# A minibinder against a Burkholderiaceae nucleoside diphosphate kinase regulator

## The starting interface

The starting design is a 68-residue minibinder that rests its first and third helices against the target, a nucleoside diphosphate kinase regulator from Burkholderiaceae. All structures here are predicted, and each effect comes from comparing computed interfaces, not from measurement.

Target sequence: MTATKTNTATLYLTELDVTRLERIASRADSAQLEDMLDSLLARATIVAPEEIPTDVVTMNTRLVCNLPGEQAPRNWTLVYPDAADFDAGRLSVLSPVGQALLGARAGQTVSYRLPDGREQQVSVAGIAFQPEASGQYTL

Starting design: PHYSDAELDQRIRDIFWANFNILVEDPDDMRELVRQVQAALDREPMGPRALEALIGRKAEEYQREQNQ

Backbone model:
């Protein structure tokens, strides 16, 4: 709801995720992707994959989300664009929803804006699989 | 549930943007998308999650066509 509520939680990104995202941004001719990445990097604490907290949504994380007005949770995996598959719940990090979820913590609510200015919220109810937590540092 | 063309237009725009980062600028494209989704609903009623899945498949198709 309030985009300006003080949030002192550290935004963590892994070194590998940053490297891969920078490569994608370099190959994509997209001002929006570059702006998203610049905004994340301005706020992020970048750590080795072994050091990322286990409650952070990293790339290839499977998460359980709640959306307003829906009783059943959604299962999404946050993926790079070439692995996207909407029917399988594999959500591209380039999507507005995906951008909002990267770096979120379990228990947080994030938001994204629709083209008409409406704001939508997504609550991260939990993380079902974080590659780093299972020792998969290069997935 | 029955959806007007305007309601489908809004649902398509929201999903295309939120999940795919697609903004459909060509009004002929948007009209065709609405027509296709309405035709599917006329053949078989579907709930909101099934409609979302259909629209998501349309978004994936649209994205592939843009990349060719």
């Amino acid at each position: 709801m309030t985009a300006t509520k003080t949030n002192t939680a550290t935004l963590y990104l892994t070194e590998l995720d940053v490297t891969r995202l920078e490569r994608i941004a370099s190959r994509a001719d997209s001002a929006q992707l570059e702006d998203m990445l610049d905004s994340l990097l301005a706020r992020a604490t970048i750590v080795a994959p072994e050091e990322i907290p286990t409650d952070v949504v990293t790339m290839n994380t499977r998460l359980v989300c709640n959306l307003p007005g829906e009783q059943a949770p959604r299962n999404w995996t946050l993926v790079y664009p070439d692995a996207a598959d909407f029917d399988a719940g594999r959500l591209s990090v380039l999507s507005p929803v995906g951008q909002a979820l990267l770096g979120a913590r379990a228990g947080q609510t994030v938001s994204y804006r629709l083209p008409d200015g409406r704001e939508q919220q997504v609550s991260v109810a939990g993380i079902a699989f974080q590659p780093e937590a299972s020792g998969q540092y290069t997935l | 549930p029955h959806y007007s063309d305007a309601e489908l237009d809004q649902r398509i725009r929201d999903i295309f943007w939120a999940n795919f980062n697609i903004l459909v600028e060509d009004p002929d494209d948007m009209r065709e998308l609405v027509r296709q989704v309405q035709a599917a609903l006329d053949r078989e009623p579907m709930g909101p999650r099934a409609l979302e899945a259909l629209i998501g498949r349309k978004a994936e198709e649209y994205q592939r066509e843009q990349n060719q």

On binder helix 1, W17 lies against target P96, L114 and P115, while D14 forms a salt bridge with target R118. Binder A18 shares a backbone hydrogen bond with target V97, and binder N19 and F20 lean on target F86. In the following loop, binder N21 and L23 meet target P96 and P115, respectively.

Helix 3 presents a charged face. Binder R49, E52 and R57 pair with target E70, R74 and D87, in that order, and binder E60 hydrogen-bonds to the backbone of target F86.

All changes are in the binder. Each mutant is built on and compared with the baseline, meaning the best design up to that point.

## The charged face of helix 3

E52K is predicted to be very harmful. The original glutamate pairs with target R74 and rests against target F86, although it also lies near the negative target E70. With lysine, the binder has no reliably predicted placement on the target. A likely cause is that attraction to target R74 turns into repulsion.

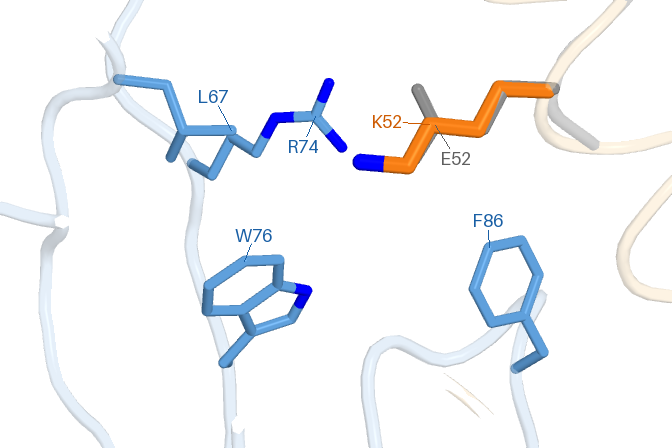
E52K is overlaid on the earlier design's pose near target R74, W76 and F86, with the old side chain in gray, the new one in orange and target residues in blue. Each close-up shows one of several predicted models, with close polar atoms joined by dashes; the text counts only contacts that most of the models share.

With R57F, predicted binding is much weaker. Arginine lies along target D87 and forms a salt bridge with it, whereas a phenyl ring offers a carboxylate neither a charge nor a conventional hydrogen bond. The modelled complex is too uncertain to show where the ring goes.

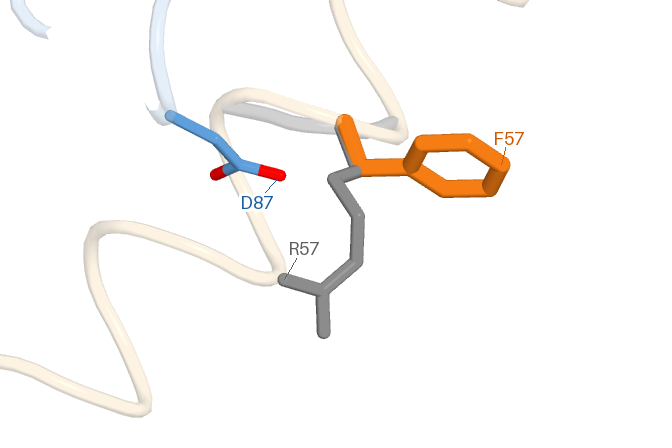
R57F is superimposed on the earlier design's pose beside target D87.

The R49D mutant is expected to be a weaker binder. Arginine reaches target E70 for a salt bridge and hydrogen-bonds to the backbone of target A72, despite the nearby positive charge of target R74. Aspartate holds no lasting contact, probably because it is short and carries the same charge as target E70.

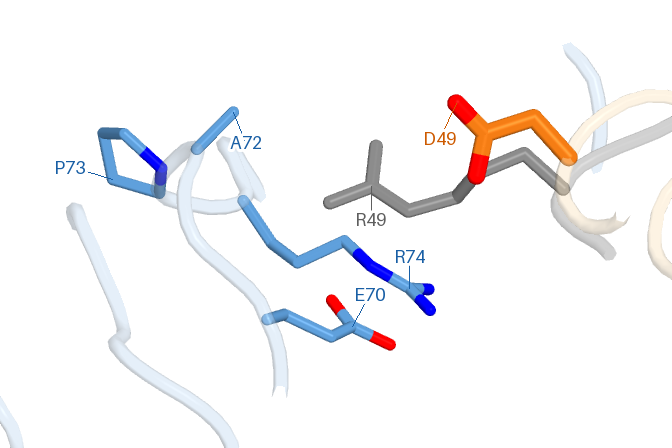
R49D is shown with target E70, A72, P73 and R74.

R57Y is predicted to destabilize the complex severely, so the starting design remains the baseline. The charge that pairs with target D87 is removed, and no dependable binding arrangement emerges. Adding a hydroxyl to the ring apparently does not make an aromatic residue suitable here.

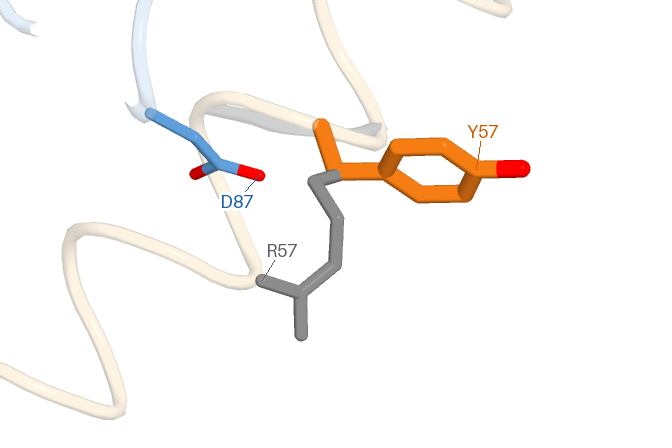
R57Y is overlaid on the earlier design's pose next to target D87.

## Helix 1 opposite target L114 and R118

The D14V mutant is predicted to bind more weakly. Aspartate sits against target L114 and pairs with target R118, while valine only grazes L114. Losing the salt bridge seems to cost more than is gained by removing a negative charge near target D116.

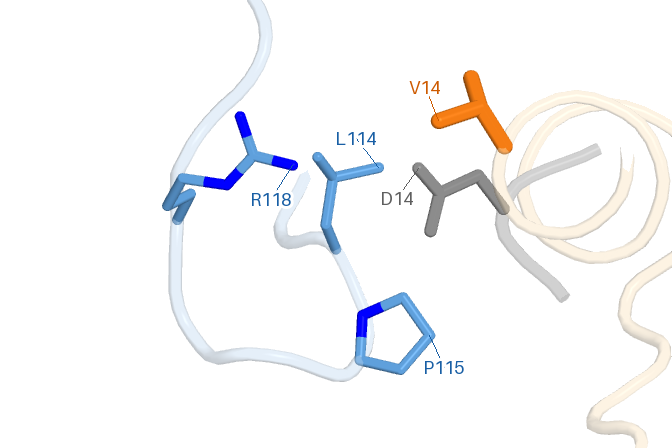
D14V is shown with target L114, P115 and R118.

Predicted binding is also weaker with D14W. Tryptophan gives up target L114 and R118 to lie against target L67 and R74 and hydrogen-bond to target Y112. Elsewhere, binder I15 gains contact with target F86, but binder R49 loses its hydrogen bond to target A72. Both substitutions suggest that the aspartate's charge pair is hard to replace, even with new contacts, and D14 stays.

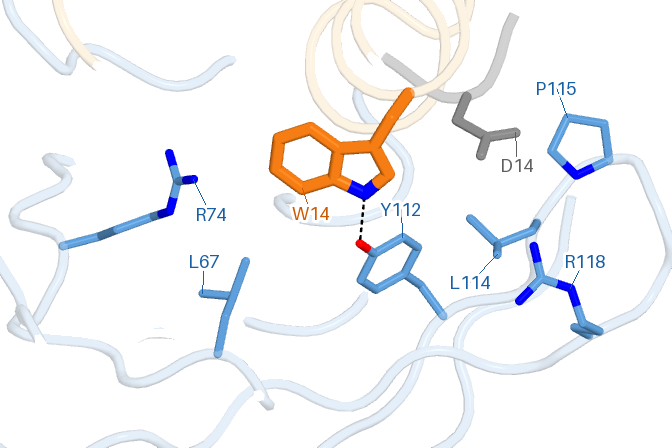
D14W appears among target L67, R74, Y112, L114 and R118.

## The loop after helix 1 and the interface margins

N21G is predicted to be helpful, and this mutant becomes the baseline. Asparagine in this loop rests on target P96, which glycine scarcely reaches, so the contacts do not explain the gain. Glycine can adopt backbone angles that strain other residues, and it may let the end of helix 1 settle more comfortably.

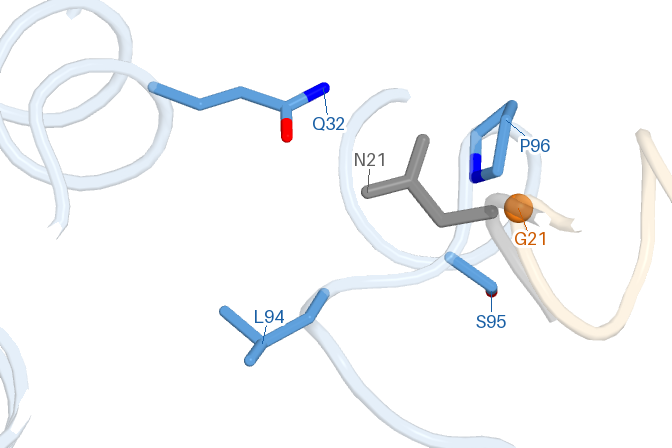
N21G is shown near target L94, S95 and P96.

D28E leaves predicted binding essentially unchanged and is not kept. The position lies on helix 2, where neither acid has a persistent target contact. Lengthening the side chain while preserving its charge presumably alters little that the target encounters.

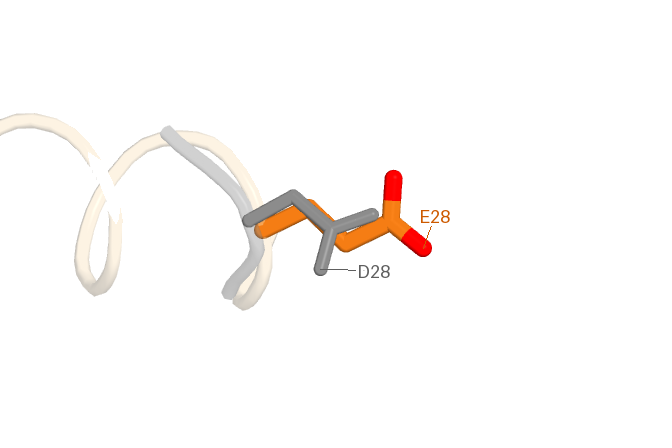
D28E is shown with no target residue close enough to draw.

R57K is predicted to be harmless but brings no gain, so arginine stays. Lysine does not maintain the salt bridge to target D87 or any other stable contact. Loss of that bridge alone is therefore unlikely to explain the aromatic mutants, though they were built on an earlier baseline. A flexible, positive side chain may matter more than the exact pairing.

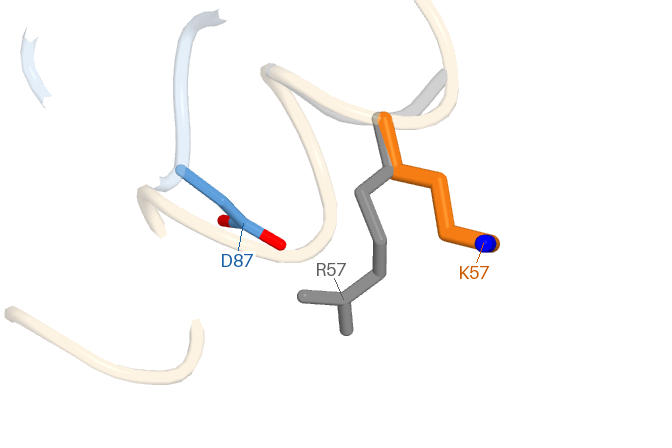
R57K is shown opposite target D87.

## The hydrophobic surface around target F86 and V97

Together, I15V and G56A are predicted to stabilize the complex, and both enter the baseline. On helix 1, valine loses the isoleucine's marginal contact with target F86. On helix 3, alanine sets a methyl group against that same ring, which glycine only brushes. Closer packing and alanine's greater helix preference are plausible reasons, but neither change is tested alone, so the credit belongs to the pair.

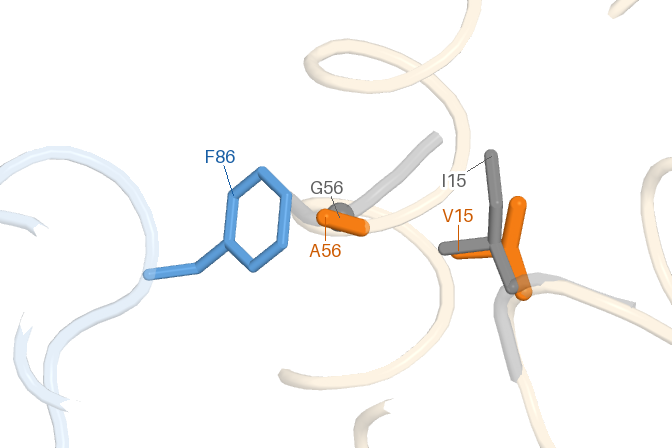
I15V and G56A are shown with target F86.

The double mutant W17Y and A18L is expected to be a far weaker binder. Tyrosine still meets target P96, L114 and P115, but lacks the tryptophan's hydrogen bond to the backbone of target R113. Leucine keeps the backbone bond to target V97 and the contact with target Y112, adding packing against target V97 and L114. The missing hydrogen bond, crowding at binder position 18, or both could be responsible.

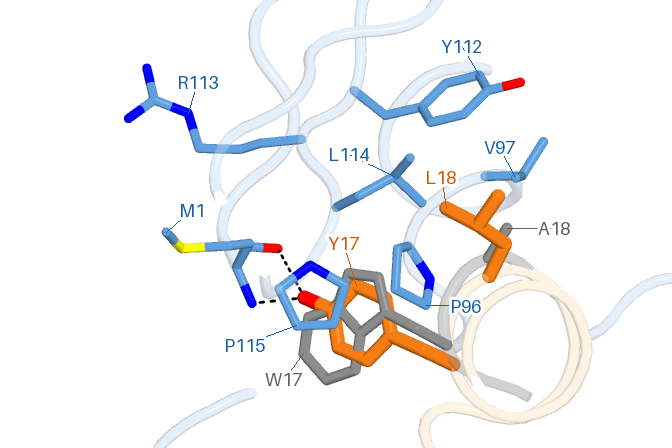
W17Y and A18L appear with target P96, V97, Y112, R113, L114 and P115.

With N19L, the design is predicted to bind more tightly, and the change is carried forward. Asparagine lies against target F86 alone, whereas leucine also reaches target W76 and V97. These aromatic and aliphatic side chains form a hydrophobic patch. Leucine is close to asparagine in size and probably covers the patch without the cost of burying a polar amide.

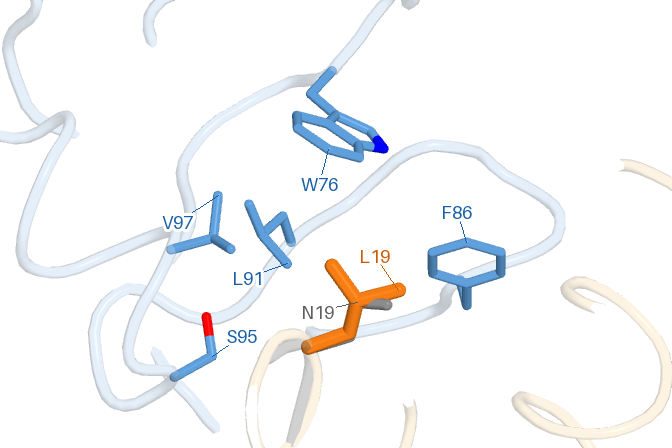
N19L is shown among target W76, F86, L91 and V97.

A18Y is predicted to be harmful. Tyrosine preserves the backbone bond to target V97 and the contact with target Y112. It also presses against V97, while binder L19 loses its own contact with that residue. The large ring seems to interfere with its neighbor's packing, which suggests that binder position 18 is best left small.

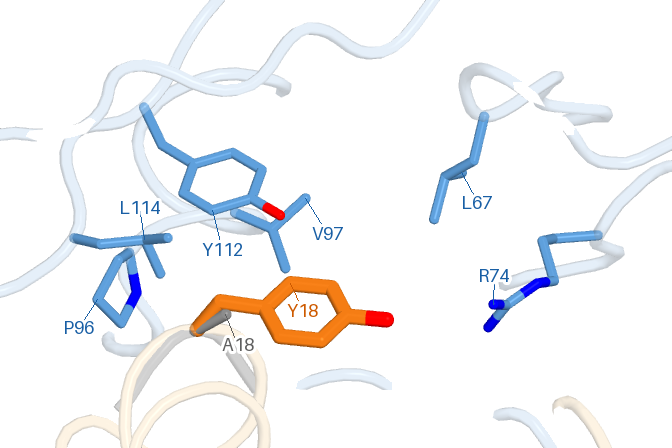
A18Y is shown with target P96, V97, Y112 and L114.

## Helix 1 beside target D116

Q10E makes no appreciable difference to predicted binding, and the baseline keeps glutamine. The amide only skims target D116 and R118. Glutamate gains a salt bridge with R118 but brings its negative charge close to D116, so attraction and repulsion may cancel.

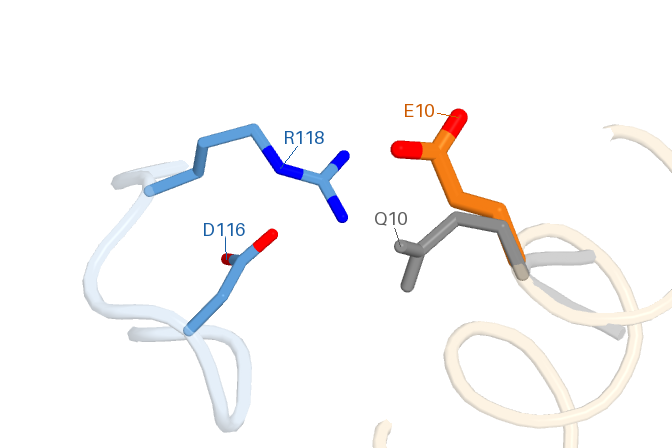
Q10E is shown beside target D116 and R118.

## Around target F86 and P115

Combining L19F with A56G is predicted to be neutral, and neither change is retained. Phenylalanine keeps the leucine's contacts with target W76, F86 and V97 and adds target L91, while glycine gives up most of the alanine's contact with F86. A gain at one site could offset a loss at the other, or both effects could be small.

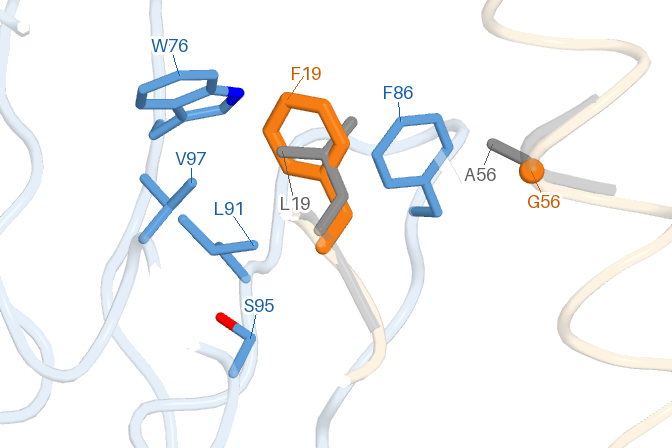
L19F and A56G appear with target W76, F86, L91 and V97.

The A56R mutant is predicted to bind much more weakly. Arginine still touches target F86 and forms a new salt bridge with target D87. However, binder R57 loses its own bridge to D87, and binder E52 no longer rests on F86. The long side chain appears to compete with its neighbors and disturb the seating of helix 3.

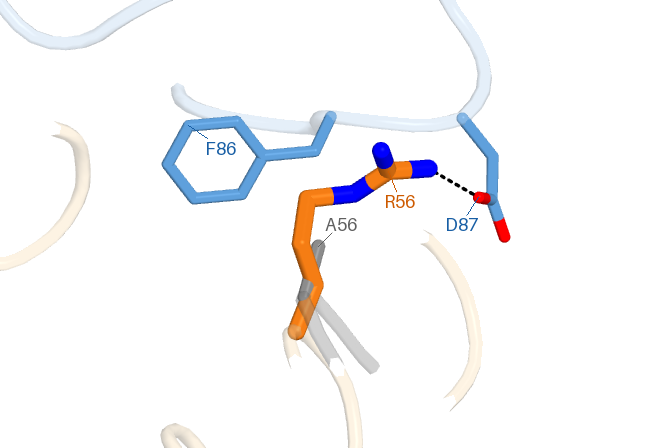
A56R is shown with target F86 and D87.

L23E is predicted to be harmless, with no advantage that would carry it forward. Leucine and glutamate both lie against target P115 from the binder loop. The glutamate's methylene groups may supply enough nonpolar surface while its charge faces water.

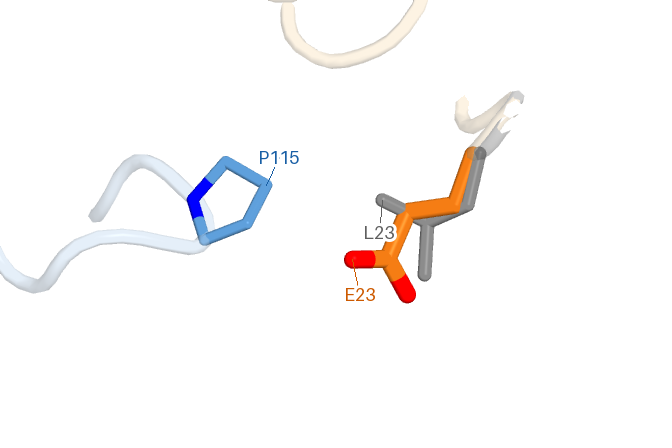
L23E is shown next to target P115.

With L19Y and R49S together, predicted binding stays about the same, and the baseline stands. Tyrosine adds target L91 to the leucine's contacts with target W76, F86 and V97. Serine loses the arginine's interactions with target E70, A72 and R74. Extra packing may compensate for that loss, or binder R49 may be replaceable as long as its substitute is not acidic.

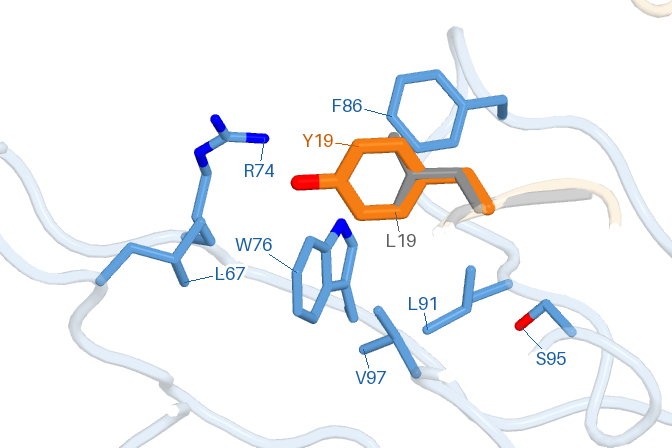
L19Y is shown among target W76, F86, L91 and V97.

F20W is predicted to destabilize the complex and is not adopted. Phenylalanine at the end of helix 1 lies against target F86, while tryptophan makes only glancing contact with target F86 and S95. The larger ring probably cannot take up the same close fit.

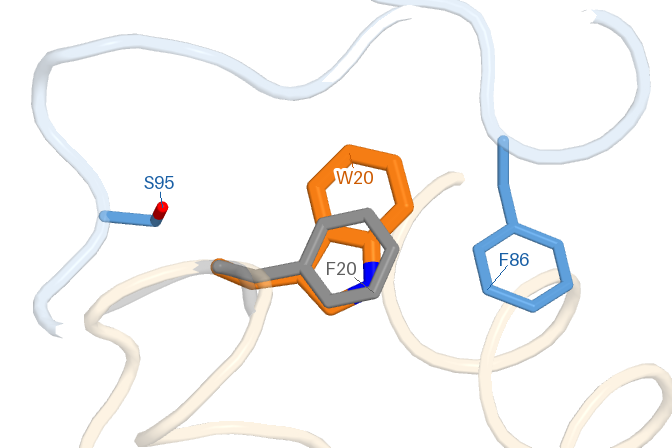
F20W is shown with target F86 and S95.

## The whole interface

The best design carries I15V, L19 in place of N19, N21G and G56A, and is expected to be a much stronger binder than the starting design.

Final design: PHYSDAELDQRIRDVFWALFGILVEDPDDMRELVRQVQAALDREPMGPRALEALIARKAEEYQREQNQ

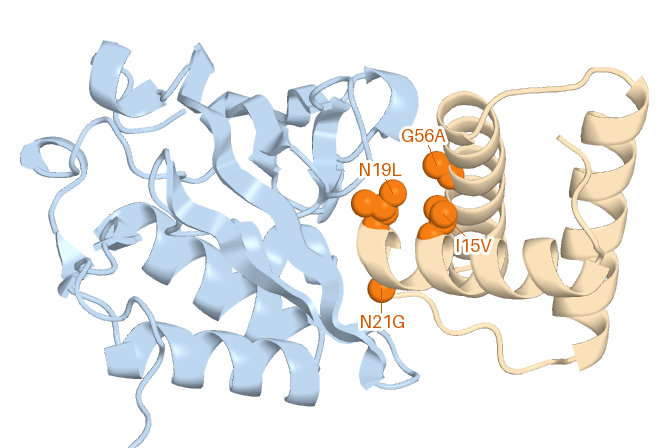
The whole final complex is shown with the target in pale blue, the binder in pale orange and the side chains that differ from the start as orange spheres.

The predictions favor a closely fitted hydrophobic center. Binder W17 covers target P96, L114 and P115 and hydrogen-bonds to the backbone of target R113, with a small A18 beside it bonding to the backbone of target V97. Binder position 19 prefers leucine to asparagine against target W76, F86 and V97, and aromatic residues there are tolerated in the combinations tried. Target F86 is also met by binder F20 and A56, the latter favored together with V15. Glycine suits binder loop position 21.

Around that center, the predictions favor complementary charges: acids at binder positions 14 and 52 facing target R118 and R74, and arginine or lysine at binder position 57 near target D87. Arginine suits binder position 49, though it may not be essential. They argue against reversing the charge at binder positions 49 or 52, placing hydrophobic residues at 14 or aromatic rings at 57, and adding bulk at 18, 20 or 56, even where the larger side chain makes new contacts.